Side-chain requirements for a minibinder against ribose 5-phosphate isomerase B

The target was ribose 5-phosphate isomerase B, a sugar-phosphate isomerase, from unclassified Candidatus Peregrinibacteria.

Target sequence: MIYLGSDHAGLELKKLIQKHLQEKGEKEVDLGAFKIEPPTDYPEIAHEVAEKVVENQGSKGILVCGTGIGMCMAANKHAGVRGANCESKGTVEMSRKHNDSNVLCLGGRVLDTKTALEMVDTFLDTKFETEERHVRRVQKIEKPK

Starting binder sequence: VSEKTPAEVVLDRITELQRQYREERRRNPHGSDGELDAIDREYDRELERLVDEYLAYRQAERQ

The two are predicted to dock like this:
Amino acid sequence: MIYLGSDHAGLELKKLIQKHLQEKGEKEVDLGAFKIEPPTDYPEIAHEVAEKVVENQGSKGILVCGTGIGMCMAANKHAGVRGANCESKGTVEMSRKHNDSNVLCLGGRVLDTKTALEMVDTFLDTKFETEERHVRRVQKIEKPK
Amino acid sequence: VSEKTPAEVVLDRITELQRQYREERRRNPHGSDGELDAIDREYDRELERLVDEYLAYRQAERQ
């Protein structure tokens, strides 16, 4: 299951991502926003998506705002979320391979559509590399109690 | 390829709009908050219209 979220700045790119996922046969749920007005506060949507990702093992999230940065910060407040704010296919691939990212954060005012869709495909299709060093480092992302 | 579907034509218009927006923002890095908000709102409205058109064509073409 893929959980989608955006603020008003990411709304249209999110709609293009949703259609792309549907055409690929991916299971997705759009948690909002649904209108470009009134402007939405991105942290509320980021928290909803992050909660779904934590509650549903094996799920992923895709968050879209103006730059993707604020969404990433908010999502990463949730234990078990590994949000990556990426601007290239290469960094998305590395976030999957090395960091086991489970939330992709995109800038709707930064990325063109073709690049964003390639990044989404890379995010969903790239597997985590389970080498000892990567597993060990990912486990340390969570703050010790 | 010499022929594009209607959805592909709209997607090209989206791509060009995205390029024009980023160029406009790059050329106005120090605009007032009101000026930058106006640029962003115009872009959001134009993008909404084109994306709605794209999705409608895309749906019809896939049926």

The site comprised helical target residues His8, Glu12, Lys15, Leu16, Lys19, Glu23 and Thr113, and loop residues Ile36 and Gly108 to Asp112. The 63-residue binder met it with two helices. All structures and outcomes were computed, and no affinity was measured. Each variant was made from, and compared with, the best design so far, called the template.

The first variant changed binder arginine 62, which rested against target Glu23, to leucine. Predicted affinity rose, and this became the template. Leu62 still lay against Glu23, suggesting that nonpolar contact served this end of the second helix better than a flexible, charged side chain.

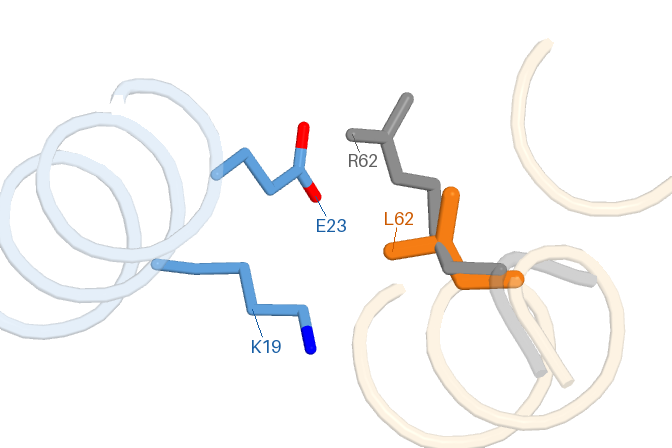
Arginine 62 to leucine near target Lys19 and Glu23, with the old side chain gray, the new one orange and target residues blue. The close-ups each come from a single predicted structure, whose polar contacts are dashed; a bond that most other predictions lack is treated as absent in the text.

The next variant changed aspartate 40 to histidine, arginine 41 to phenylalanine and leucine 55 to glutamine. Asp40 and Arg41 had formed salt bridges with target Arg109 and Glu37, respectively, while Leu55 packed against target Lys15 and Lys19. Predicted binding was much weaker. Both bridges disappeared, as did one between binder Asp52 and target Lys15, and Gln55 traded its packing for a hydrogen bond to the Lys15 backbone. Any of these losses could have contributed.

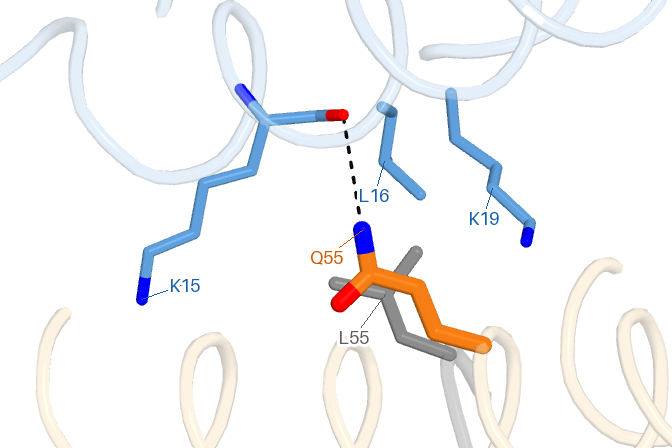
Leucine 55 to glutamine, with target Lys15, Leu16 and Lys19.

Leucine 55, lying against those same target lysines, was then changed to aspartate alone. Predicted affinity fell sharply. Asp55 formed a salt bridge with Lys19 but lost the packing. Lysine has a long hydrocarbon stem beneath its charge, and covering those stems apparently mattered more here than pairing charges.

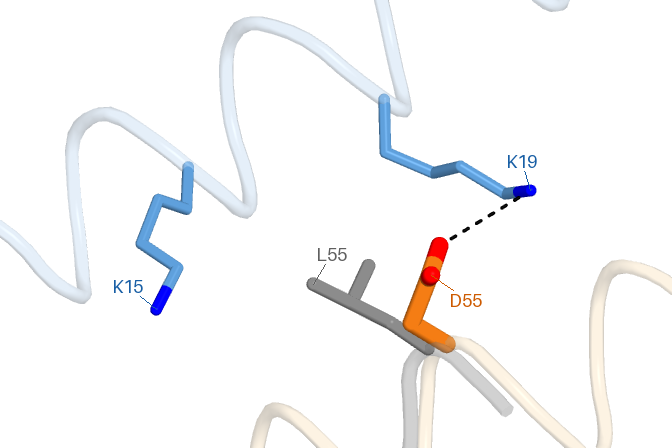
Leucine 55 to aspartate, with target Lys15 and Lys19.

Arginine 22 to asparagine was combined with arginine 58 to tyrosine. In the template, Arg22 only grazed target residues 109 to 112, whereas Arg58 packed against target Lys19 and Glu23 and formed a salt bridge with the latter. The modelled interaction became far weaker. Asn22 grazed only Arg109, and Tyr58 kept the packing but replaced the bridge with a hydrogen bond. Binder Leu11 also lost contact with target Thr113 and Lys114, and binder Asp12 lost its bridge to Lys114. Removing the charge opposite Glu23 was a plausible, though unisolated, cause.

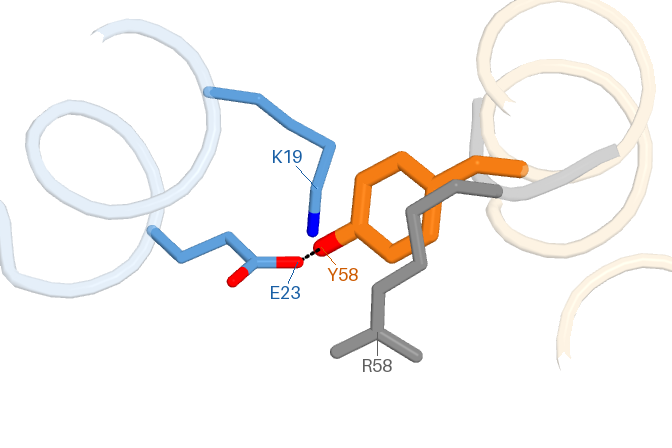
Arginine 58 to tyrosine, with target Lys19 and Glu23.

The same two mutations were next joined by leucine 11 to phenylalanine, replacing a residue that touched target Thr113 and Lys114. This set was predicted to be severely damaging. Phe11 contacted Thr113, and binder Tyr54 gained packing and a hydrogen bond with target Lys19, but binder Gln59 lost its bond to that lysine. Salt bridges from binder Asp12, Arg41 and Arg58 were absent, and the new contacts evidently did not compensate.

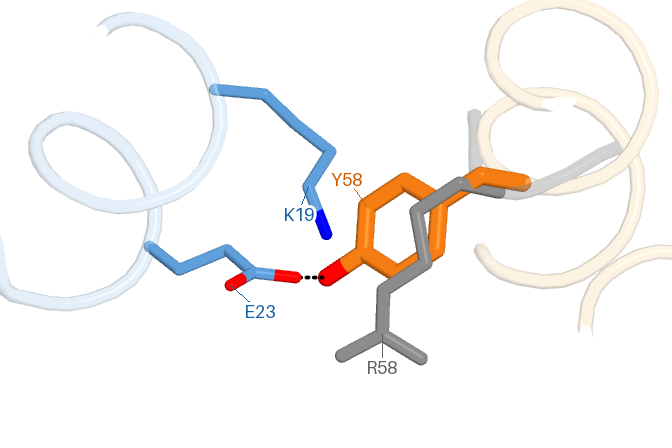
Arginine 58 to tyrosine in the variant containing Phe11, with target Lys19 and Glu23.

Glutamate 16 to alanine and glutamate 35 to valine replaced binder residues with no steady target contact. Predicted affinity was essentially unchanged, so the template stayed. Neither new side chain engaged the target. Binder Arg19 and Arg22 gained salt bridges with target Asp112 while Arg41 lost its own, changes that may have offset each other or mattered little.

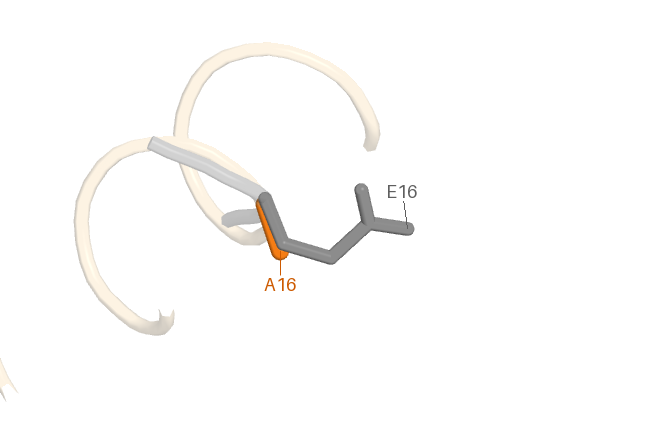
Glutamate 16 to alanine, with no target residue close enough to be drawn.

Another variant changed glutamine 18 to leucine and valine 51 to phenylalanine. Gln18 had touched target Asp112 and hydrogen-bonded to Thr113, including its backbone, while Val51 nestled against target Glu12, Lys15 and Leu16. Predicted affinity decreased greatly, and the binder could not be placed reliably. Leucine cannot make those hydrogen bonds, and phenylalanine may have been too bulky, so either mutation could have been responsible.

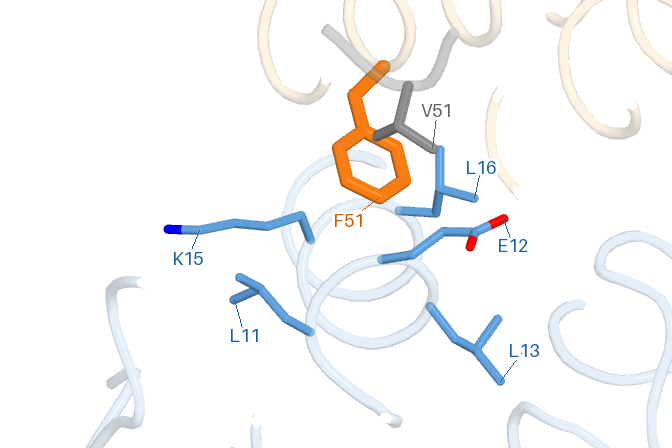
Valine 51 to phenylalanine, with target Leu11, Glu12, Leu13, Lys15 and Leu16.

Valine 51 to glycine removed the side chain from that same patch. Predicted binding was far weaker. Gly51 scarcely reached target Glu12 and Leu16, although binder Leu55 now touched Leu16 and Arg22 paired with target Asp112. Glycine probably left a gap in the packing and may also have destabilized the helix.

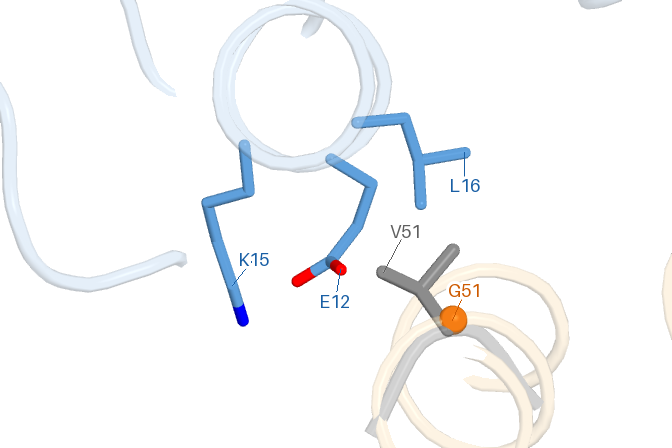
Valine 51 to glycine, with target Glu12, Lys15 and Leu16.

Glutamate 48 to lysine, tyrosine 54 to tryptophan and leucine 62 to alanine were tested together. Glu48 had touched target Ile36 and the like-charged Glu12, while Tyr54 and Leu62 rested on target Leu16 and Glu23, respectively. The modelled interaction weakened. Lys48 lost Ile36 and lay near another like charge, target Lys15, while Trp54 extended its packing to Lys19. Ala62 made no steady contact, and binder Arg58 stopped packing against Glu23. Poorer coverage of Glu23 and the new repulsion were both possible causes.

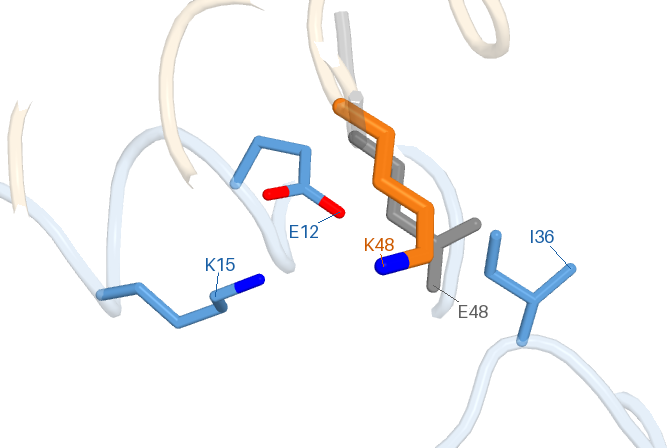
Glutamate 48 to lysine, with target Glu12, Lys15 and Ile36.

Glutamine 59, which hydrogen-bonded to target Lys19, was changed to tyrosine. Predicted affinity fell. The ring made only glancing contact with Lys19, and binder Arg41 lost its salt bridge. The position seemed to need a polar group placed within reach of the lysine's charged tip.

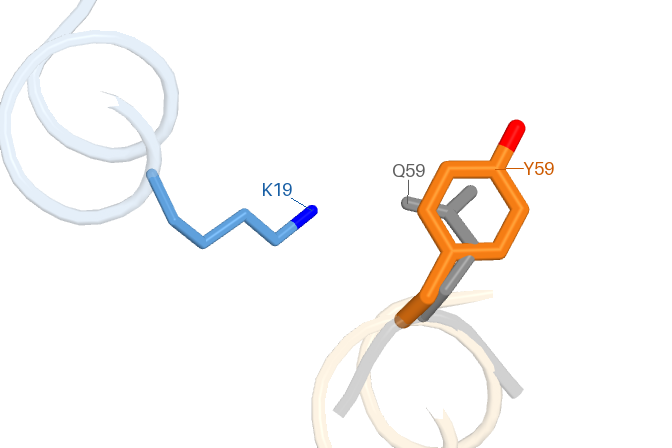
Glutamine 59 to tyrosine, with target Lys19.

The next variant changed tyrosine 21 to phenylalanine, tyrosine 43 to histidine and aspartate 44 to alanine. Tyr21 had packed against target Arg109, Tyr43 brushed it and Gly108, and Asp44 formed a salt bridge with it. Predicted affinity decreased steeply. Phe21 kept its contact, but His43 had no steady partner and Ala44 touched target Ile36 instead. Binder Glu48 lost Ile36, and Asp52 and Leu55 lost their interactions with target Lys15. A looser hold on Arg109 may have shifted the second helix.

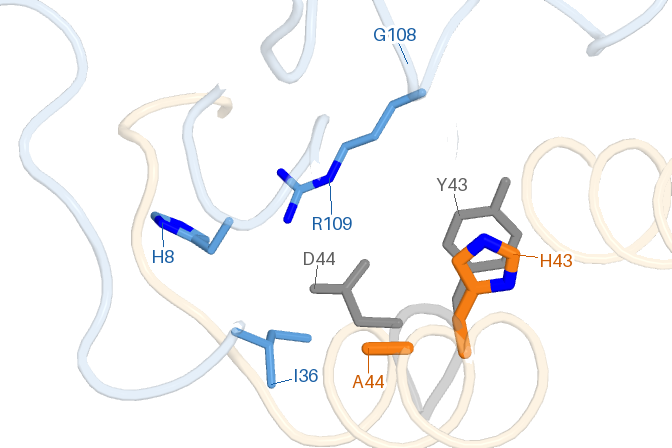
Aspartate 44 to alanine and tyrosine 43 to histidine, with target His8, Ile36, Gly108 and Arg109.

Valine 1 to glutamine was paired with leucine 11 to methionine. Val1 had no steady target contact, and Leu11 touched target Thr113 and Lys114. The pair was predicted to be advantageous and was carried into the template. Gln1 remained free, Met11 packed only against Thr113, and binder Asp12 and Arg41 lost their salt bridges. These contacts did not explain the gain.

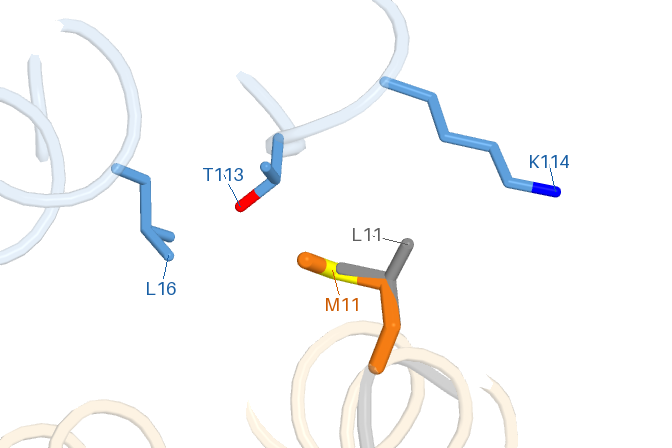
Leucine 11 to methionine, with target Leu16, Thr113 and Lys114.

Glutamate 48, beside target Glu12 and Ile36, was then changed to alanine. The mutation was predicted to be tolerated, without benefit, and was not kept. Ala48 still touched Glu12 but no longer reached Ile36, so relief of charge repulsion may have balanced the lost packing.

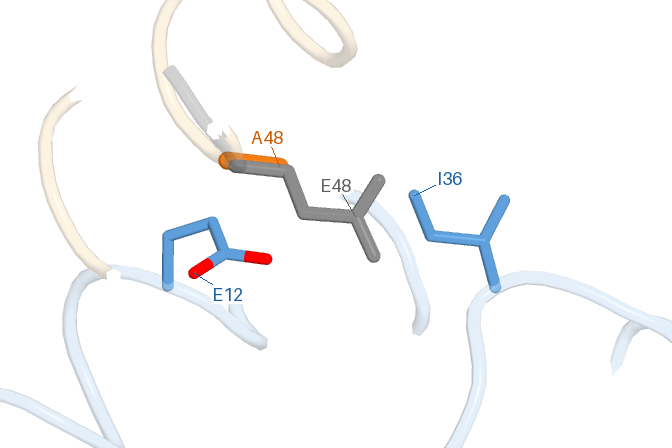
Glutamate 48 to alanine, with target Glu12 and Ile36.

Arginine 22 to alanine was combined with aspartate 52 to threonine. In this template, Arg22 hydrogen-bonded to the backbone of target Val110 and Leu111, and Asp52 paired with target Lys15 while lying near the like-charged Glu12. Predicted affinity held about level, and the template was retained. Neither replacement made steady contact, and binder Val51 lost its packing against Lys15. Both original residues appeared dispensable, pointing to position 58 as the likelier problem in the variants containing Asn22 and Tyr58.

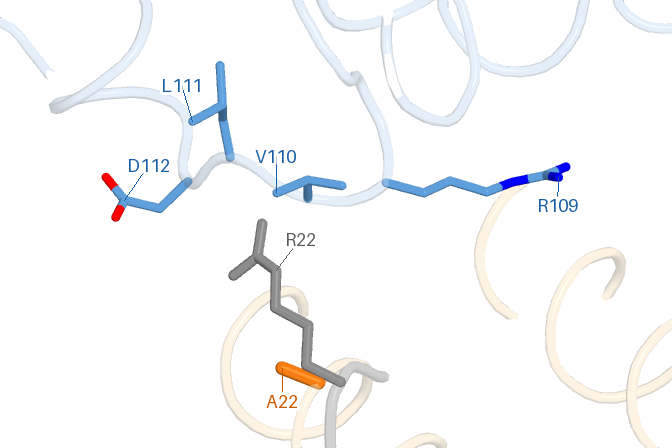
Arginine 22 to alanine, with target Arg109, Val110, Leu111 and Asp112.

Glutamate 48 to alanine and aspartate 52 to lysine replaced both acids near target Glu12, which had also contacted target Ile36 and Lys15, respectively. The modelled interaction was about as strong as before, and neither mutation was adopted. Ala48 touched Glu12, Lys52 found no steady partner, and binder Val51 and Leu55 stopped packing against Lys15. Reduced repulsion may have offset these losses, or contact with Lys15 may have mattered little.

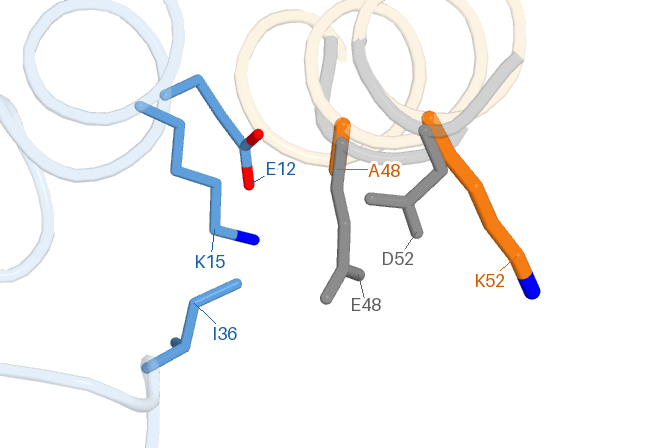
Glutamate 48 to alanine and aspartate 52 to lysine, with target Glu12, Lys15 and Ile36.

Another variant changed leucine 47 to histidine, valine 51 to methionine and leucine 62 to phenylalanine. Leu47 had rested on target Glu12, Val51 on Glu12, Lys15 and Leu16, and Leu62 on Glu23. Predicted binding was much weaker, with no dependable binding arrangement. Crowding at position 51 would fit the earlier phenylalanine result, but neither variant tested a larger residue there alone.

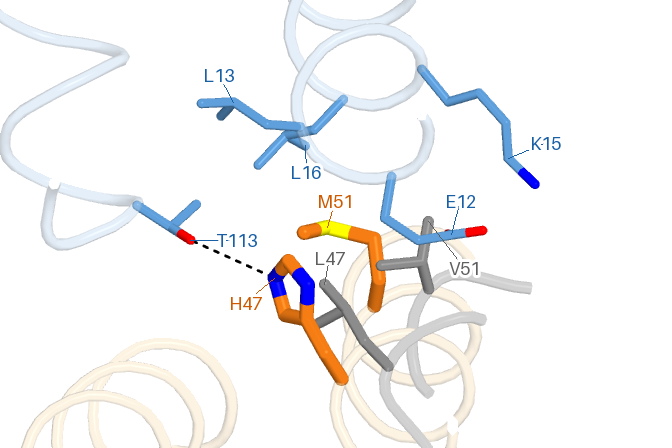
Valine 51 to methionine and leucine 47 to histidine, with target Glu12, Leu13, Lys15, Leu16 and Thr113.

Glutamate 16 to alanine was then combined with tyrosine 43 to phenylalanine and glutamine 59 to aspartate. Glu16 had no steady partner, Tyr43 brushed target Gly108 and Arg109, and Gln59 hydrogen-bonded to target Lys19. Predicted affinity increased, and all three mutations were kept. Phe43 packed against Arg109, and Asp59 formed a salt bridge with Lys19. Ala16 remained free, while binder Arg19 and Arg22 paired with target Asp112 and Arg22 packed against Val110. The Asp112 bridges had accompanied Ala16 before without benefit, so positions 43 and 59 were the likelier contributors, although neither mutation was isolated.

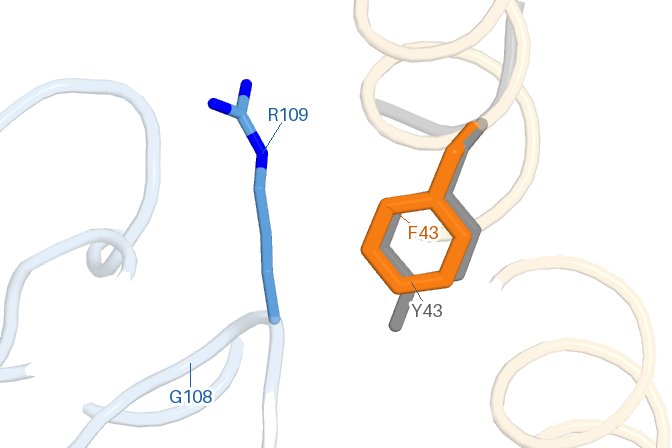
Tyrosine 43 to phenylalanine, with target Gly108 and Arg109.

This variant was the best design overall, with a confidently modelled interface and much stronger predicted binding than the start. Its new residues were Gln1, Met11, Ala16, Phe43, Asp59 and Leu62.

Final binder sequence: QSEKTPAEVVMDRITALQRQYREERRRNPHGSDGELDAIDREFDRELERLVDEYLAYRDAELQ

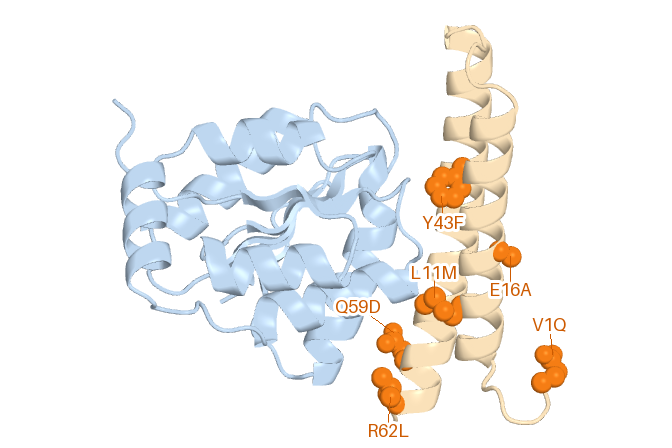
The final complex, with the target pale blue, the binder pale orange and side chains differing from the start shown as orange spheres.

The predictions favored a compact nonpolar residue at binder position 51, against target Glu12 and Leu16, and leucine at 55 along the target lysine stems. They also favored leucine at 62 beside target Glu23, and a polar partner for target Lys19 at 59, with aspartate in the best design. Evidence from combined mutations supported keeping Arg58 opposite Glu23, Gln18 bonded to target Thr113 with Met11 nearby, and Leu47 and Tyr54 against the target helix. It likewise supported surrounding target Arg109 with acids at 40 and 44 and aromatic rings at 21 and 43. Binder positions 22, 48 and 52 were more permissive. The predictions disfavored glycine at 51, aspartate at 55 and tyrosine at 59 and, less directly, bulk at 51 or removal of the charges facing Arg109 and Glu23.